Tuning a minibinder against a TlpA family disulfide reductase

The target is a TlpA family protein disulfide reductase from Bacteroidota, a relative of thioredoxin. The binding site centers on its Trp-Cys-Pro-Pro-Cys motif and takes in the helix that follows, nearby loops and part of a neighboring helix.

Target sequence: MMTSFFAHVTALLLVAGTSIYPASSPGSSPGAPAPSRAGQPLAPDFHQADPQGKLVQLSALRGQYVLLDFWASWCPPCRAENPILVQAYHRYQGKKFTILSVSLDHNRAAWLKAVQADGLTWPQVSDLKGWDNAAAARYHIEALPQNYLLDPAGHVVGQNLRGAALEQRLAQLLGN

The starting design is a helical minibinder of 68 residues: MTITREEHEEMNLYELIVLLLDSTLEDGLITQEQRDELAERFKGKEDDPEADEDAFELVMAVIEENKR

Structure prediction before any mutation:
């Protein structure tokens, strides 16, 4: 009897906030002729709901370095990376660094069980659309895990940093 | 390591567990010997609905033990 173990899945659909919150507008550079011409590209903005149904907007996290992480509870390489993310988060919290994790789960209970089991204490969001997650579509996510390291102004300064590469890049930018 | 949409749709439960183990090994969180022991433990459990969750729990326990 598995249904009682994952009992809260159905309530999340009412909180999707689809028509209430405007589309991610502030990241709109005009159809960018050459985004890297003078600097790194601005990460596309978006918002999705956290486990309590509260909308979290990516651009609201500016002022810090942000590791934008695309994952899922059913994704084995994602789960293998999560201990590395936990270590990085604890090492650099309070040094202008946070993580935003976007889950490609369909099942809310499975998502939240994995969040708890893996110790993912930073902001967590999903629209519960699996591979059709709207933020994942905006970022053209075709495989998991994927990540983007954003500077405090929201520009992409790293991509797909995993394991030792993540630790090394964060030390370069935030270490002392 | 990654998993694509196509791989996610096509891989069976044991293949997903092996991907977990190999990803964890690649990240340096478990040893080759631990990876091989865990892979053998889950062999033949493709039809156990709890096997993926059991694998995650065991892998996390091994990672925690290795920190000591």
């Amino acid at each position: 009897m598995m249904t009682s173990f994952f009992a809260h899945v159905t309530a999340l659909l009412l909180v999707a906030g689809t028509s209430i919150y405007p589309a991610s507008s502030p990241g709109s550079s005009p159809g960018a002729p050459a985004p890297s011409r003078a600097g790194q590209p601005l990460a596309p903005d978006f918002h999705q709901a956290d486990p309590q149904g509260k909308l979290v907007q990516l651009s609201a996290l500016r002022g810090q370095y942000v590791l934008l992480d695309f994952w899922a509870s059913w994704c084995p390489p994602c789960r293998a990376e999560n201990p590395i993310l936990v270590q990085a988060y604890h090492r650099y919290q309070g040094k202008k660094f946070t993580i935003l994790s976007v889950s490609l789960d369909h099942n809310r209970a499975a998502w939240l069980k994995a969040v708890q089991a893996d110790g993912l204490t930073w902001p967590q969001v999903s629209d519960l659309k699996g591979w059709d997650n709207a933020a994942a579509a905006r970022y053209h996510i075709e495989a998991l895990p994927q990540n983007y390291l954003l500077d405090p102004a929201g520009h992409v300064v790293g991509q797909n940093l995993r394991g030792a590469a993540l630790e090394q890049r964060l030390a370069q930018l935030l270490g002392n | 390591m990654t998993i694509t949409r196509e791989e996610h749709e096509e891989m069976n439960l044991y293949e997903l567990i092996v991907l977990l183990l190999d990803s964890t090994l690649e990240d340096g969180l478990i040893t080759q010997e631990q990876r091989d022991e865990l892979a053998e433990r889950f062999k033949g459990k493709e039809d156990d609905p709890e096997a993926d969750e059991d694998a995650f729990e065991l892998v996390m326990a091994v990672i925690e033990e290795n920190k000591r």

All structures and outcomes here reflect a computer model's view of the interface, and none is a laboratory measurement. Each mutant is made from, and compared with, the best design so far, called the working design.

What does M1Q/L20R do? The binder's Met1 rests on target Pro77, and Leu20, in its second helix, lies against target Pro76 and Ala80.

Result: Predicted affinity falls sharply. Gln1 keeps the proline contact and adds a backbone hydrogen bond with target Arg162, while Arg20 loses Ala80 and sits near target Arg79. Repulsion between positive charges is a plausible cause, though neither change is tested alone.

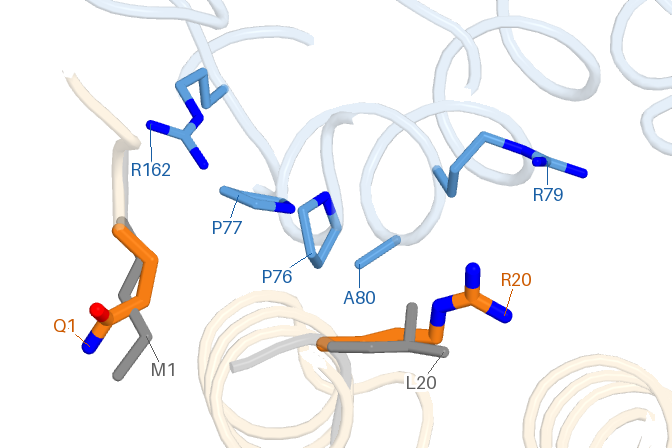
M1Q/L20R near target Pro76, Pro77, Arg79, Ala80 and Arg162, with old side chains gray, new ones orange and target residues blue. Each close-up shows one of several predicted models, with close polar atoms joined by dashes; the text counts only contacts that most of the models share.

How about T4K/L16R? Thr4, in the binder's opening loop, grazes target Trp131, Glu142 and Ala143, and Leu16 in the second helix covers target Pro76.

Result: Computed binding goes far down. Lys4 stays peripheral, Arg16 finds no lasting partner, and the binder shifts, taking its Leu19 off the prolines. Losing the leucine may be the larger problem, but the pairing leaves that open.

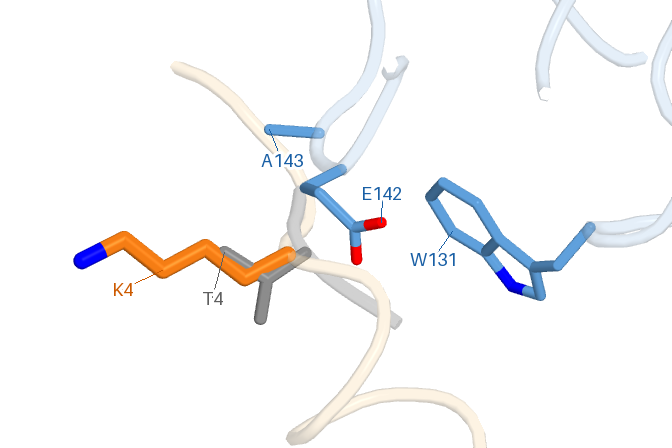
T4K beside target Trp131, Glu142 and Ala143.

What happens with S23T, which adds a methyl group where the second helix meets target Pro77?

Result: The modelled interaction gets much weaker. Thr23 touches target Ala80 as well as Pro77, so lost contacts do not explain it. Perhaps a branched side chain fits poorly here.

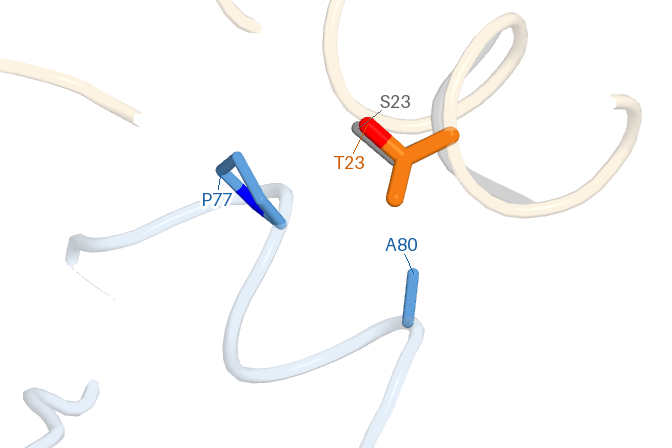
S23T with target Pro77 and Ala80, the old binder laid onto the new pose.

What about R5M? Arg5, in the first helix, leans on target Trp131 and forms a salt bridge with target Asp132.

Result: Predicted affinity is about the same, and the change is not kept. Met5 still touches Trp131. The salt bridge and binder His8's hydrogen bond to Trp131 both disappear, suggesting that they add little.

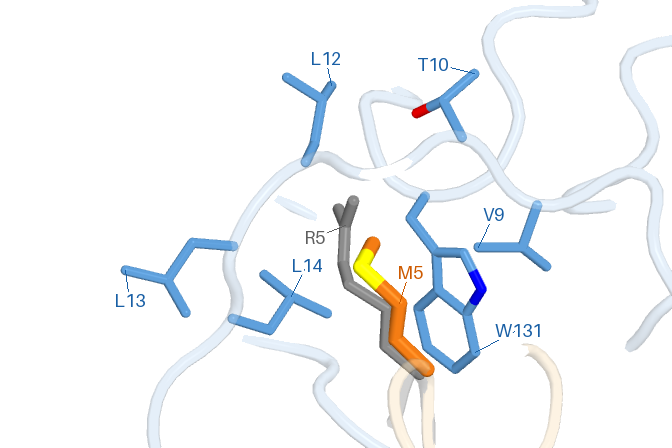
R5M with target Trp131 and residues between Val9 and Leu14, the old binder laid onto the new pose.

How does L19F/L29F fare? Leu19 in the second helix spans target Pro76 and Pro77, and Leu29 in the following loop touches target Pro83 and Ile84.

Result: This mutant is far less likely to bind, by the model. The binder moves, Phe19 only brushes the prolines, and Phe29 has no stable contact. One or both rings may be too bulky.

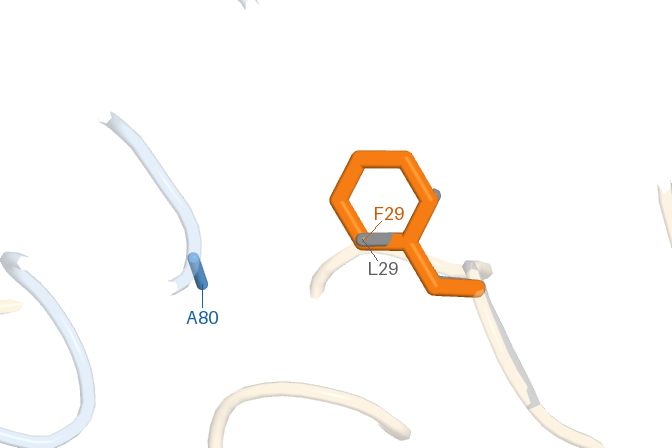
L29F near target Ala80, the old binder laid onto the new pose.

What comes of M60R, in the fourth helix, where methionine rests against target Pro83?

Result: Predicted affinity rises, and this becomes the working design. Arg60 touches target Ala117 and makes a salt bridge with target Asp118, which apparently outweighs sitting near the target's positive Arg79.

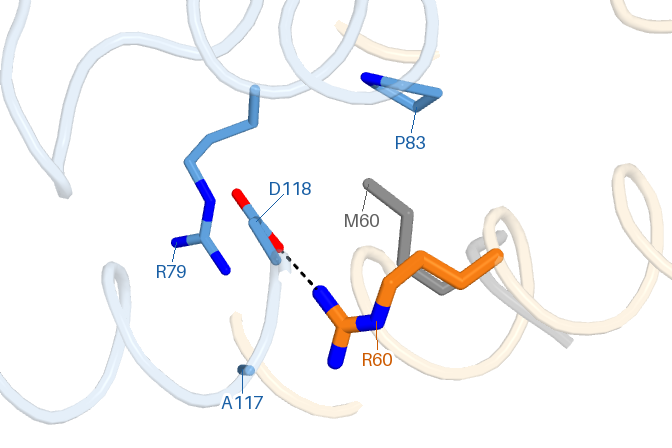
M60R among target Arg79, Pro83, Ala117 and Asp118.

Does K67Q make a difference? Lys67, at the end of the fourth helix, has no regular partner on the target.

Result: Computed binding holds about level, and lysine stays. Gln67 has no partner either, as expected for a position outside the interface.

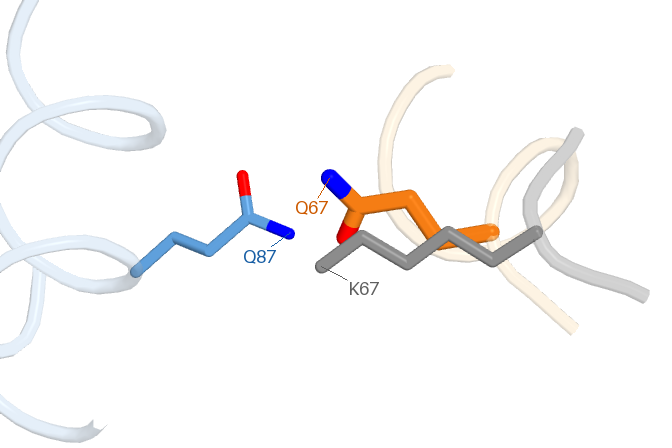
K67Q with target Gln87.

What does R5Q/H8R do to the first helix? Arg5 contacts target Trp131 and Asp132, while His8 lies on target Trp74 and hydrogen bonds to Trp131.

Result: The modelled interaction is about as strong, and the pair is not adopted. Gln5 and Arg8 each stay against their tryptophan but lose the polar links. Elsewhere, binder Leu20 reaches target Arg79, and Arg60 hydrogen bonds to the backbone of target Ala117. Covering these rings seems possible with several side chains.

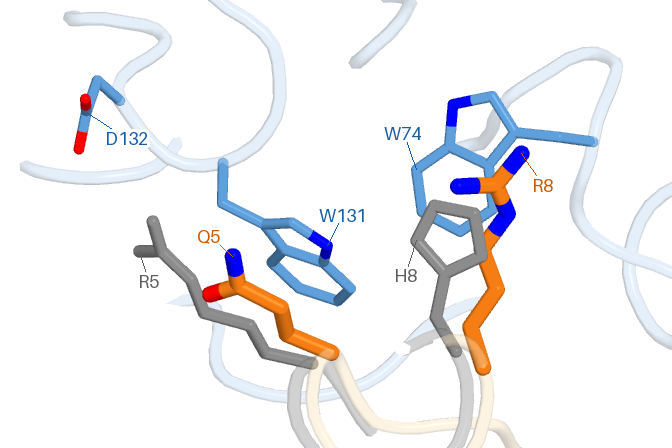
R5Q/H8R beside target Trp74, Trp131 and Asp132.

And R60V/K67S? Arg60 reaches target Ala117 and Asp118, whereas Lys67 stays clear of the target.

Result: Predicted affinity is much lower. Neither new residue holds a target contact. The missing salt bridge is the likelier cause, since position 67 tolerates glutamine, though serine is not tested alone.

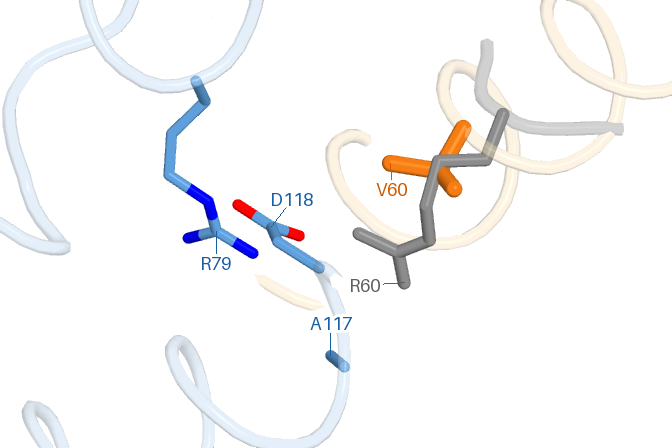
R60V with target Arg79, Ala117 and Asp118.

What if S23I puts a larger, nonpolar side chain where serine meets target Pro77?

Result: Computed binding goes down steeply. Ile23 touches both prolines, but binder Leu19 loses target Pro77 and binder Leu20 loses target Ala80. Like threonine, isoleucine branches close to the backbone, and both results suggest a tight space.

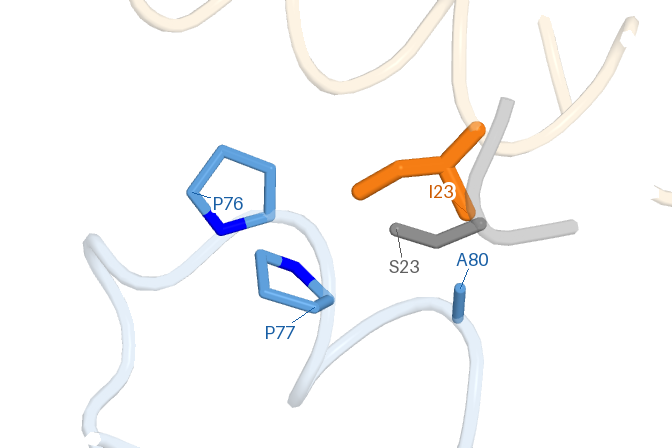
S23I against target Pro76, Pro77 and Ala80.

What is the effect of L19V, which shortens the side chain lying across target Pro76 and Pro77?

Result: The modelled interaction gets weaker. Val19 touches the same prolines, so the contacts offer no explanation. Valine may fill the space less snugly, and it generally suits helices less well than leucine.

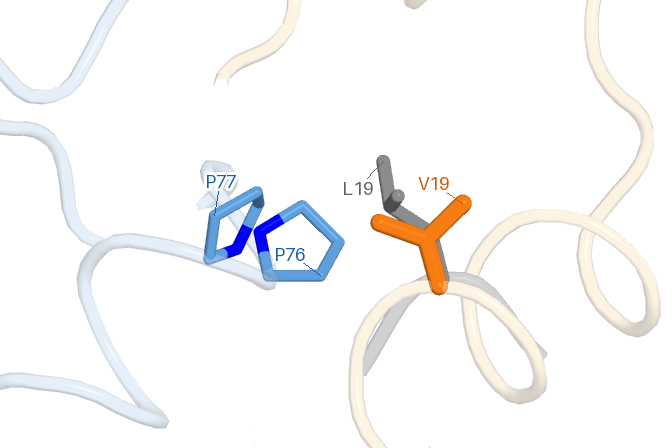
L19V over target Pro76 and Pro77.

How does E53D/R60W play out in the fourth helix? In the working design, Glu53 forms a salt bridge with target Arg79, and Arg60 forms one with target Asp118.

Result: Predicted affinity falls a long way. Asp53 pairs with target Lys113 instead. Trp60 lies against target Arg79, Pro83 and Asp118 and hydrogen bonds to the aspartate, but a neutral ring cannot supply a salt bridge.

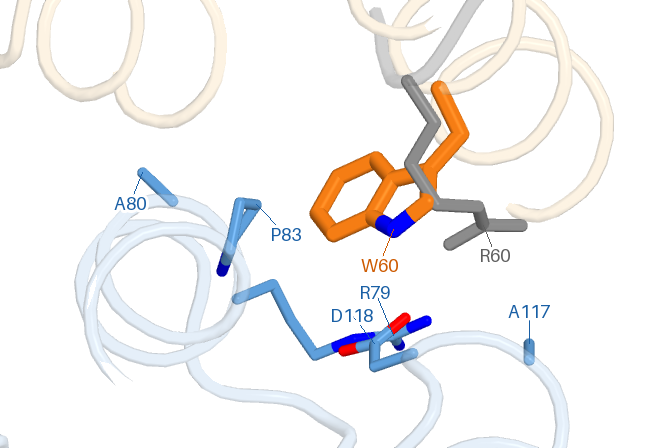
R60W among target Arg79, Ala80, Pro83, Ala117 and Asp118.

What does E53D do alone, shortening the acid that pairs with target Arg79?

Result: Predicted affinity barely moves, and Glu53 stays. Asp53 again pairs with target Lys113, so either positive partner seems to serve. This points to R60W as the main cost in the previous mutant.

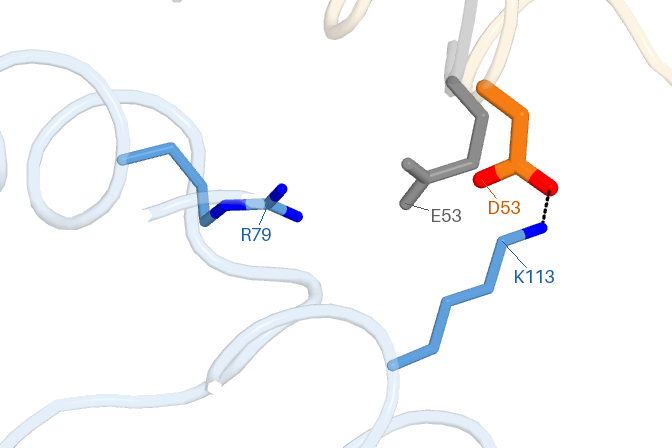
E53D with target Arg79 and Lys113.

What about L29V, trimming the loop leucine that now touches only target Ile84?

Result: The mutant is less likely to bind, by the model. Val29 loses its footing and the binder shifts, with its Ile3 leaving target Cys75 and its Leu19 leaving the prolines, despite new contacts near its N-terminus. Leucine's reach may help hold the binder's orientation.

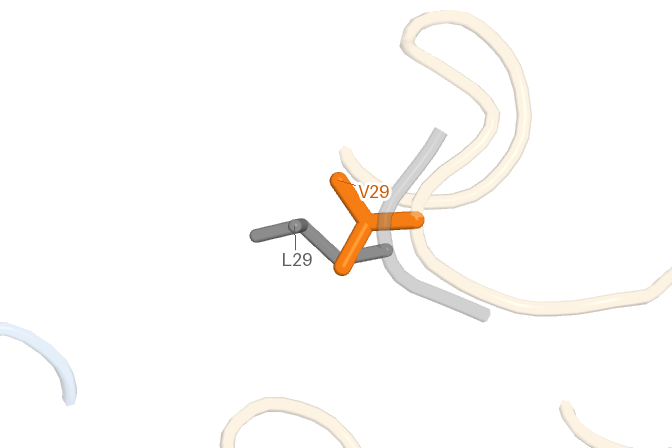
L29V, with the old binder laid onto the new pose.

What happens when L19W replaces the leucine on target Pro76 and Pro77 with tryptophan?

Result: Computed binding goes down heavily. The model cannot place the binder with confidence, so there are no reliable contacts to read. The large ring probably does not fit.

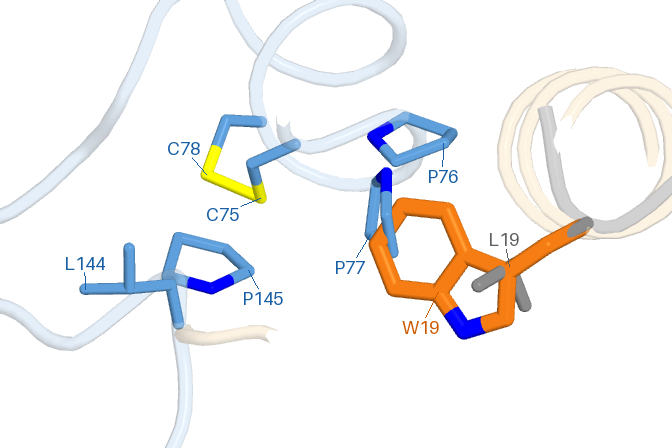
L19W near target Cys75 to Cys78, Leu144 and Pro145, the mutant laid onto the working design's pose.

How does T4V/L29V compare? Thr4 skims target Trp131, Glu142 and Ala143, and Leu29 rests on target Ile84.

Result: Predicted affinity is far lower. Val4 remains marginal, Val29 is again disengaged, and the binder shifts, losing the same Ile3 and Leu19 contacts. The drop exceeds that of L29V alone, hinting at a cost from T4V that its contacts do not explain.

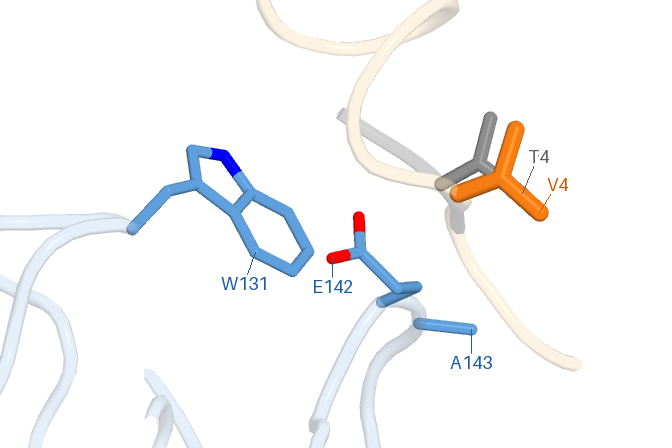
T4V beside target Trp131, Glu142 and Ala143.

What does R5Q/D27L do? Arg5 contacts target Trp131 and Asp132, while Asp27, at the end of the second helix, touches target Ile84 and sits near target Glu81.

Result: The modelled interaction gets stronger, and both changes are kept. Leu27 lies against target Ala80, Glu81 and Ile84. Gln5 stays on Trp131, without the salt bridge or His8's hydrogen bond. Trading repulsion between two acids for nonpolar contact is the likely gain, since earlier mutants at position 5 are roughly neutral, but D27L is not tested alone.

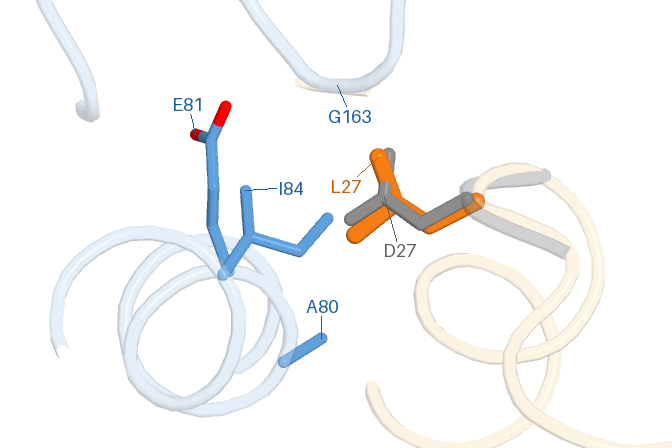
D27L with target Ala80, Glu81, Ile84 and Gly163.

The best design overall is R5Q/D27L/M60R, with a confidently modelled interface and far higher predicted affinity than the start.

Final sequence: MTITQEEHEEMNLYELIVLLLDSTLELGLITQEQRDELAERFKGKEDDPEADEDAFELVRAVIEENKR

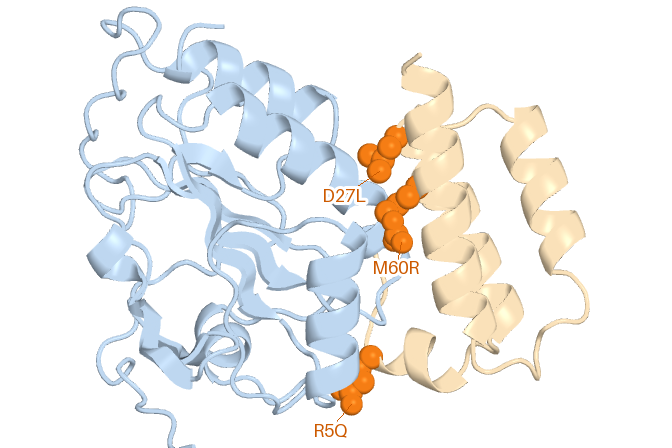
The final complex, with the target pale blue, the binder pale orange and the changed side chains as orange spheres.

The predictions favor a close, mostly nonpolar fit over target Pro76 and Pro77, made by binder leucines 16, 19 and 20 and a small Ser23. Leucines at 27 and 29 extend that surface to target Ile84. Binder Ile3, which is never varied, adds a backbone hydrogen bond to target Leu144. At the edge, the model prefers arginine at binder position 60, facing target Asp118, and accepts either acid at 53. Binder positions 5, 8 and 67 tolerate the alternatives in the neutral mutants.

The same predictions argue against branched side chains at binder position 23, valine or large rings at 19, a shorter residue at 29, and giving up the positive charge at 60. With less certainty, because the changes come in pairs, they also disfavor arginine at 16 or 20, phenylalanine at 29, and an acid at 27 beside target Glu81.